Side chains at a minibinder interface with a HigA2-like domain

The surface covered by the binder was a mostly helical face of a HigA2-like helix-turn-helix domain-containing protein from a Thiotrichaceae bacterium. It mixed hydrophobic side chains with charged and polar ones, and a 65-residue minibinder lay across it, mainly using its first helix and third strand. All structures and binding changes described here were predicted by a computational model, not observed.

Target sequence: MTTHQTKSSGNVFADLGIEDSANFKIRAELMMAIDQWVHSSRLKQKDAAEILGIKQSRVSDLVNGKIDKFTVDFLINLLALTEQKVELKIKAA

Starting binder sequence: SEEERKRIARMLFKILLSIPGVSPEKAEKFLAEHGKYSEDENEISFIFVDENGNEYYSFRLIKKQ

In each round, one or more binder residues were changed and the variant was compared with the reference, the best design up to that point. The starting binder was the first reference.

Consider M11Q, in the binder's first helix. Relative to the reference, predicted affinity was lowered. M11 had rested among target M31, M32, D35, L62 and V63, a largely hydrophobic group. Glutamine has a similar length but ends in an amide, which probably lacked hydrogen-bond partners there. The variant could not be placed reliably on the target, and M11 stayed.

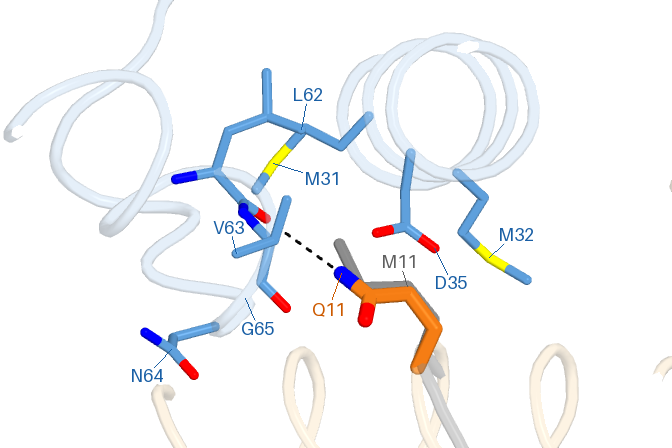
M11Q beside target M31, M32, D35, L62 and V63, with the old side chain gray, the new one orange and target residues blue. Dashes in these pictures mark polar contacts in a single prediction; a bond that most other predictions lack is treated as absent in the text.

The next round combined L12V and L16T in the first helix with E55R in a loop. Per the model, these probably lowered affinity. Binder L12 had only grazed target M32, L16 had touched target V12 and F13, and the backbone of E55 had hydrogen-bonded to target S8. Shrinking both leucines may have thinned the hydrophobic contact, but the variant's placement was uncertain and no single change could be blamed. All were dropped.

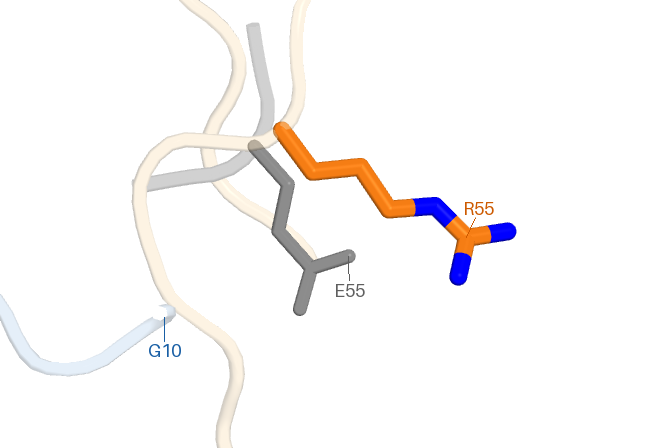
E55R near target G10, with the variant laid onto the earlier design's pose.

Given L16Y, S18M and F59H together, the model expected diminished binding. The tyrosine put a larger, partly polar group where leucine had met target V12 and F13. The methionine removed the hydroxyl of a serine that had bonded to the backbone of target G65. The histidine made a third-strand contact with target E29 and M32 more polar. Any of these could have mattered, and no dependable complex emerged to distinguish them. The reference was kept.

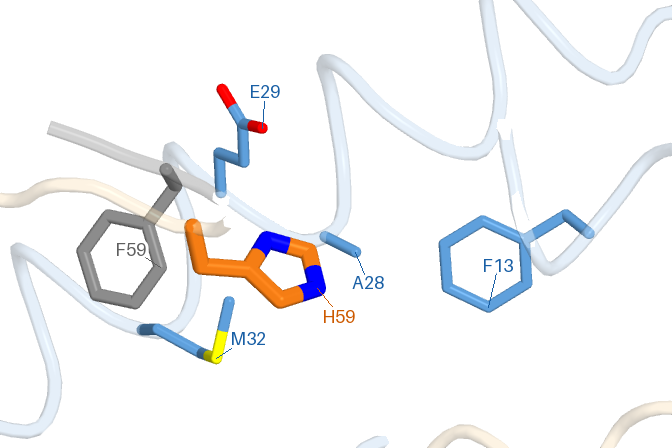
F59H with target F13, A28, E29 and M32.

Consider E55D alone, which shortened the binder's loop side chain while preserving its charge. Predicted affinity fell. The bond from E55 to target S8 had used the backbone, which aspartate also offers, so the contacts did not explain the result. The variant had no reliable placement, and glutamate was retained.

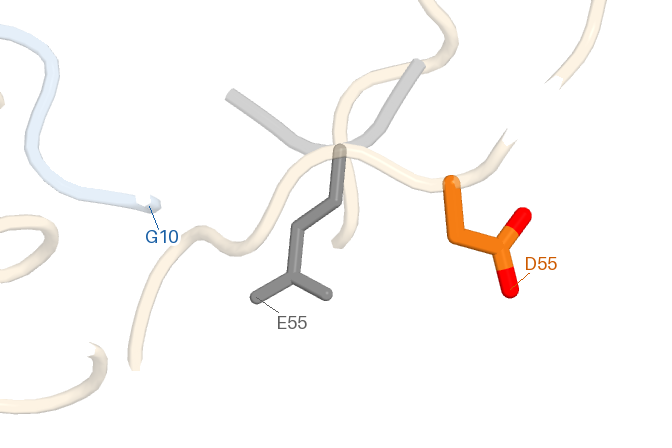
E55D near target G10, with the variant laid onto the earlier design's pose.

The following round made S18R in the first helix, F30I in the second helix and F48L in the second strand. Per the model, this set probably boosted affinity. Binder R18 gave up serine's bond to target G65, but lay along target K66 and I67 and formed a salt bridge with D68. Binder I30 kept the contacts with target V12 and L16, while L48 reached target F13, where F48 had made no steady contact.

Elsewhere, binder K14 gained a hydrogen bond to target N64, E4 lost one to target Q36, and I15 and L16 left target F13. The benefit could not be assigned to one change, and all three entered the new reference.

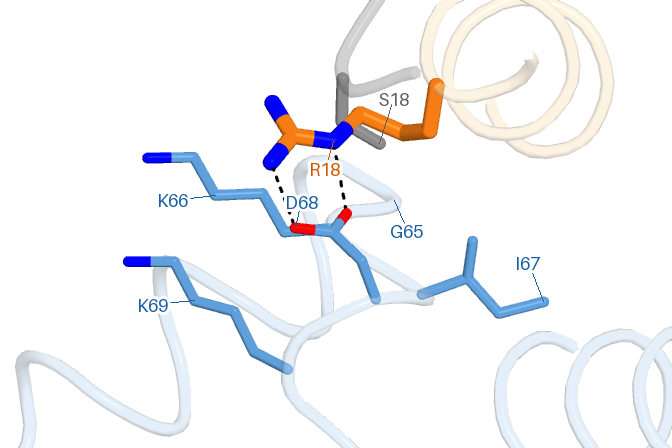
S18R with target G65, K66, I67, D68 and K69.

Given M11E, the model expected greatly diminished binding. Methionine's neighbors now included target G65 as well as M31, M32, D35, L62 and V63. A carboxylate there would probably be costly to strip of water and might be repelled by target D35. As with glutamine, the model could not settle on a complex, and the change was discarded.

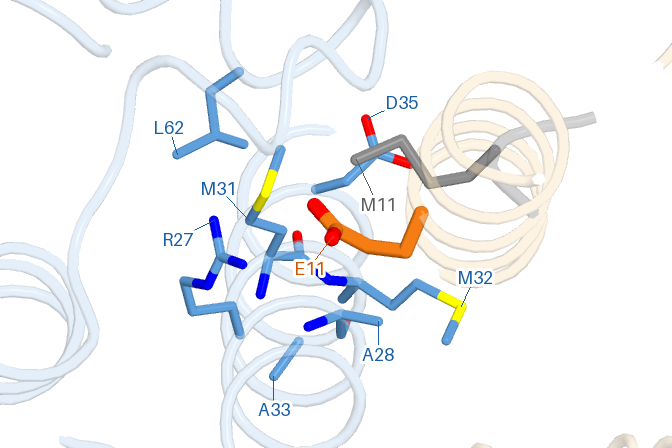
M11E near target M31, M32, D35 and L62, with the variant laid onto the earlier design's pose.

Consider L12R, in the first helix. Relative to the reference, predicted affinity dropped sharply. Leucine had made only a glancing contact with target M32, but that did not make the position free to vary. Arginine may have brought a charge into hydrophobic surroundings or disturbed the binder's own packing. With the variant's placement in doubt, leucine remained.

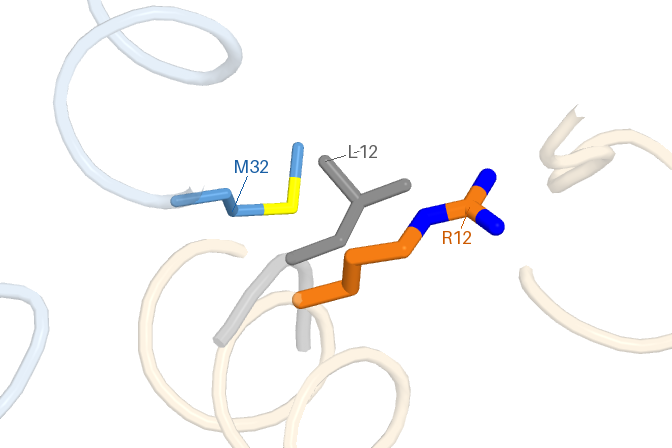
L12R beside target M32.

Per the model, L12F at the same position probably boosted affinity by a large margin. Where leucine had scarcely reached target M32, phenylalanine settled against both M32 and F13. Binder F46 also gained contact with target M32, Y56 with target N11, and K64 formed a salt bridge with target E83. The broad ring plausibly filled space that leucine had left open. This variant became the reference.

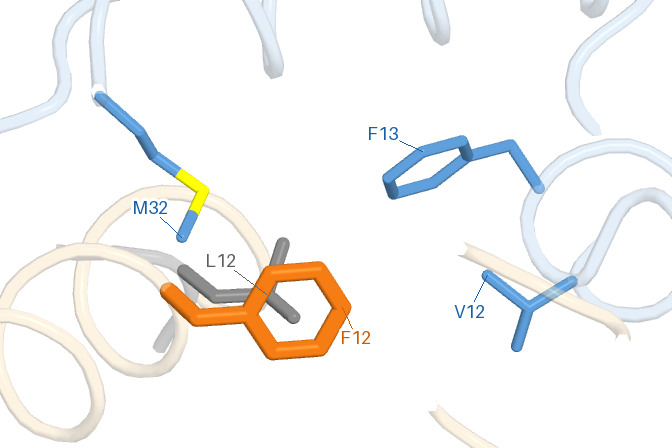
L12F with target V12, F13 and M32.

Given Y57F, in the third strand, the model expected improved binding. Tyrosine had lain against target F13, K25, A28, E29 and M32 and hydrogen-bonded to the backbone of E29. Phenylalanine lost that bond, kept those neighbors and added target V12. Binder L61 also reached target A33, while the K64 salt bridge disappeared. A buried hydroxyl must repay the cost of leaving water, and this one perhaps had not. F57 was carried forward.

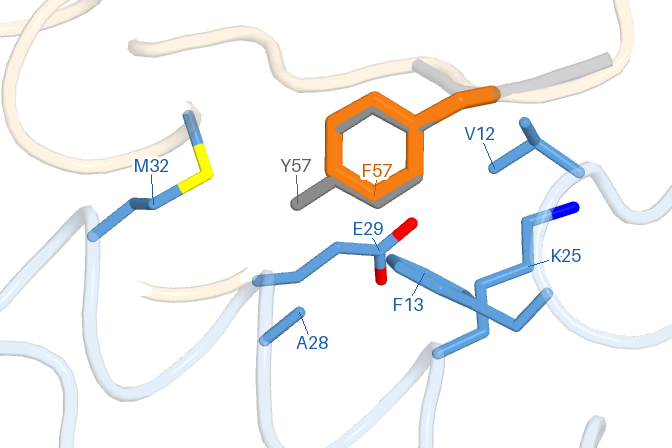
Y57F among target V12, F13, K25, A28, E29 and M32.

Consider K14W, R18F and F59L together. Predicted affinity was much lower than that of the reference. Binder K14 had hydrogen-bonded to target N64 and the backbone of V63, R18 had paired with target D68, and F59 had covered target E29, M32 and A33. The changes swapped two flexible, charged side chains for bulky rings and shrank a third. Lost polar bonds were a possible cause, but the complex was uncertain and the effects inseparable. None was kept.

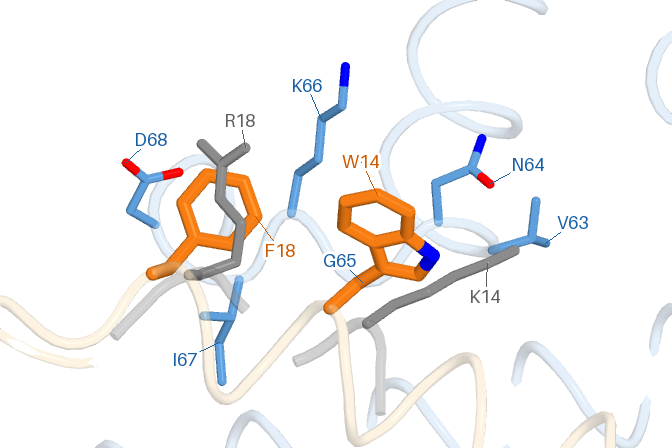
R18F and K14W along target V63, N64, G65, K66, I67 and D68.

Per the model, F57M probably lowered affinity substantially. The binder's ring had spanned target V12, F13, K25, A28, E29 and M32, whereas methionine touched only F24 and A28. The binder shifted on the target, gaining some contacts but losing those of M11 with target L62 and F12 with target F13. Hydrophobicity alone seemed insufficient here, with the flat ring shared by tyrosine and phenylalanine probably helping to seat the binder. F57 stayed.

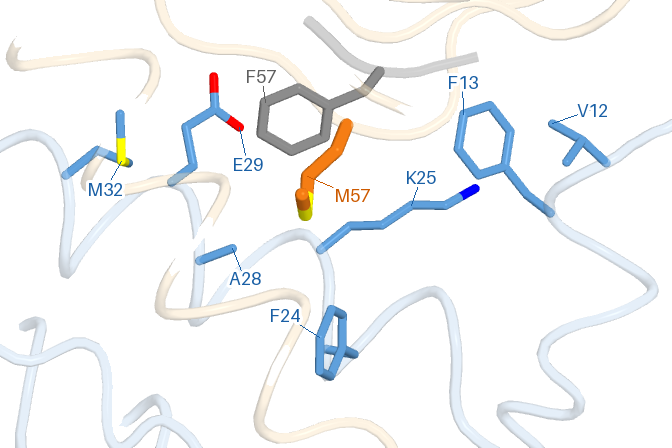
F57M with target V12, F13, F24, K25, A28, E29 and M32.

Given M11I, the model expected essentially unaltered binding. The shorter, branched isoleucine retained target M32, D35 and V63 but no longer reached M31, L62 or G65. Binder R10 gained hydrogen bonds to target N64 and the backbone of V63, perhaps compensating, while K14 lost its bond to that backbone. Taken with glutamine and glutamate, this suggested that nonpolar character mattered more than exact shape. The reference kept methionine.

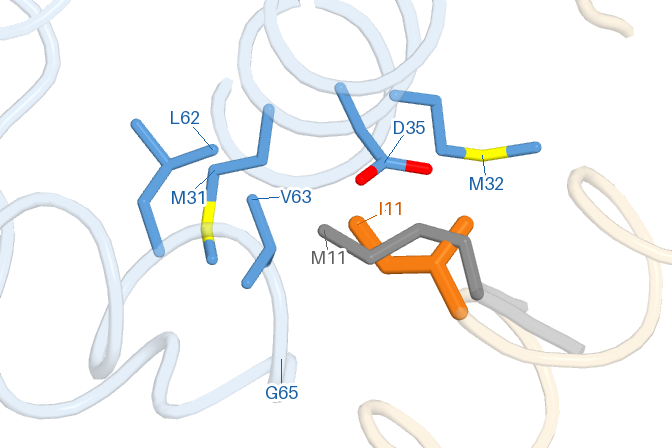
M11I with target M31, M32, D35, L62, V63 and G65.

Consider R18Q. Predicted affinity was neither clearly raised nor lowered. Glutamine gave up the salt bridge with target D68 but still lay along K66 and I67 and also touched G65, while binder I15 lost contact with target G65 and I67. The salt bridge therefore appeared dispensable, as can happen where water competes for both charges. Arginine remained in the reference.

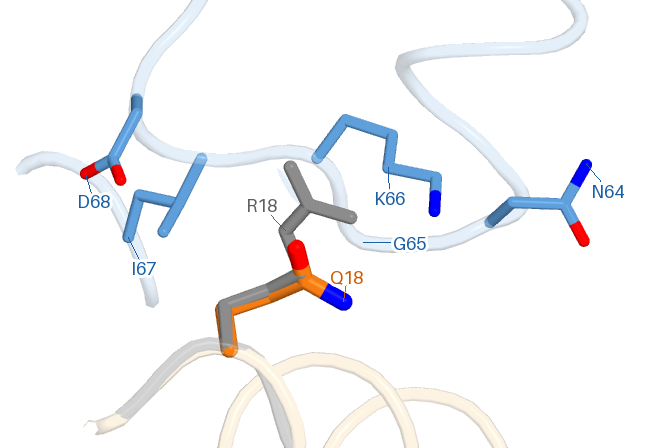
R18Q with target N64, G65, K66, I67 and D68.

Per the model, F12I probably lowered affinity a great deal. Isoleucine kept the contact with target M32 but lost F13. Binder F46 also parted from target M32, I8 from target Q36 and Y56 from target D15. Like the original leucine, isoleucine was hydrophobic but apparently too small to bridge target F13 and M32. Phenylalanine was retained.

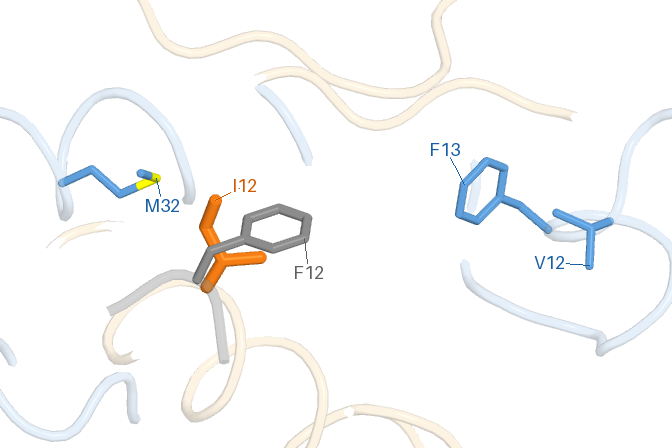
F12I with target V12, F13 and M32.

Given I15W, I19M and F46L together, the model expected strongly diminished binding. In the first helix, I15 had fitted against target F24, A28, G65 and I67. The loop residue I19 had met target F13, L16, I18 and F24, and F46 in the second strand had touched target M32. All the replacements were hydrophobic, so shape was the likelier problem, perhaps through crowding by tryptophan. No trustworthy complex was available to test that idea, and the set was rejected.

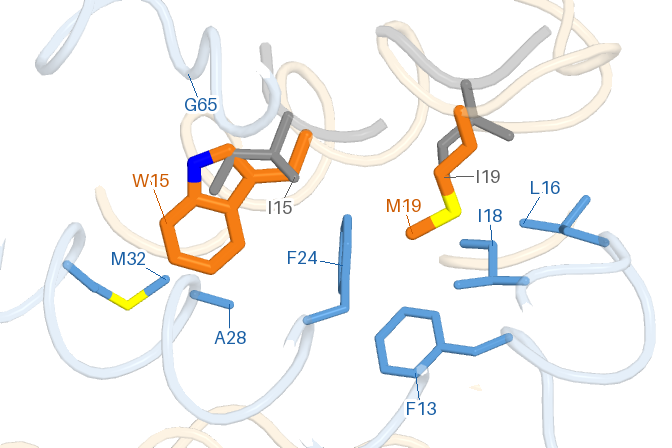
I15W and I19M with target F13, L16, I18, F24, A28, M32 and G65.

Consider Y56T, in the third strand. Predicted affinity stayed about level with the reference. Threonine preserved the contacts with target G10, N11 and V12 and the backbone-to-backbone hydrogen bond with V12. It lost target D15, and binder F57 lost target V12. This position probably contributed mainly through its backbone, which threonine, a good strand former, could hold in place. The reference kept tyrosine.

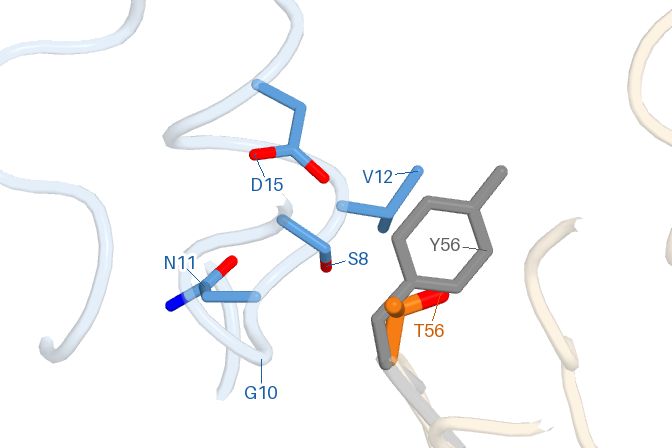
Y56T with target S8, G10, N11, V12 and D15.

Per the model, V22I in a binder loop probably did not alter affinity. Valine had rested against target L16, whereas the larger isoleucine only brushed it, and binder F57 lost contact with target A28. The extra carbon seemed to find nothing useful to fill, and valine stayed.

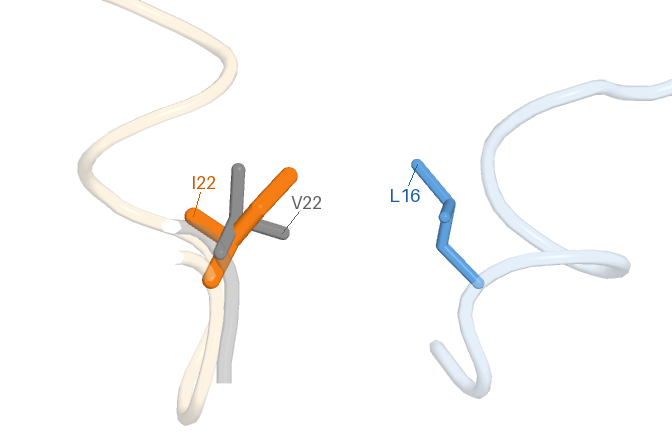
V22I beside target L16.

The best design overall carried L12F, S18R, F30I, F48L and Y57F. It was predicted to bind far better than the starting binder, and its interface was modelled with confidence.

Final binder sequence: SEEERKRIARMFFKILLRIPGVSPEKAEKILAEHGKYSEDENEISFILVDENGNEYFSFRLIKKQ

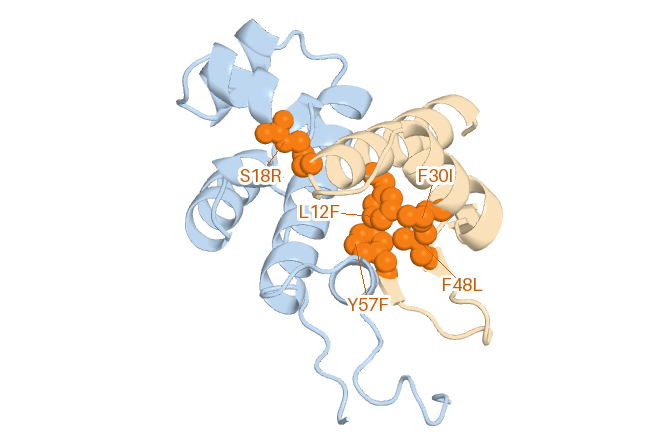
The final complex, with the target pale blue, the binder pale orange and side chains that differ from the start shown as orange spheres.

For this target, the predictions favored a closely fitted hydrophobic center around its F13 and M32. Binder positions 12 and 57 each reached both residues and did best with phenylalanine, while the nonaromatic alternatives were clearly poorer. Position 11 called for a nonpolar side chain, methionine or isoleucine, facing target M32 and V63. Binder I15, I19, F46 and F59 extended the hydrophobic contact, although they were only changed in groups and their individual needs remained unresolved.

Around that center, binder R7, K14 and R18 made polar contacts with target D35, N64 and D68, respectively. The predictions allowed glutamine at 18, threonine at 56 and isoleucine at 22 without clear gain or loss. They argued against a polar or acidic side chain at 11, arginine at 12, losing the ring at 12 or 57, and shortening glutamate to aspartate at 55.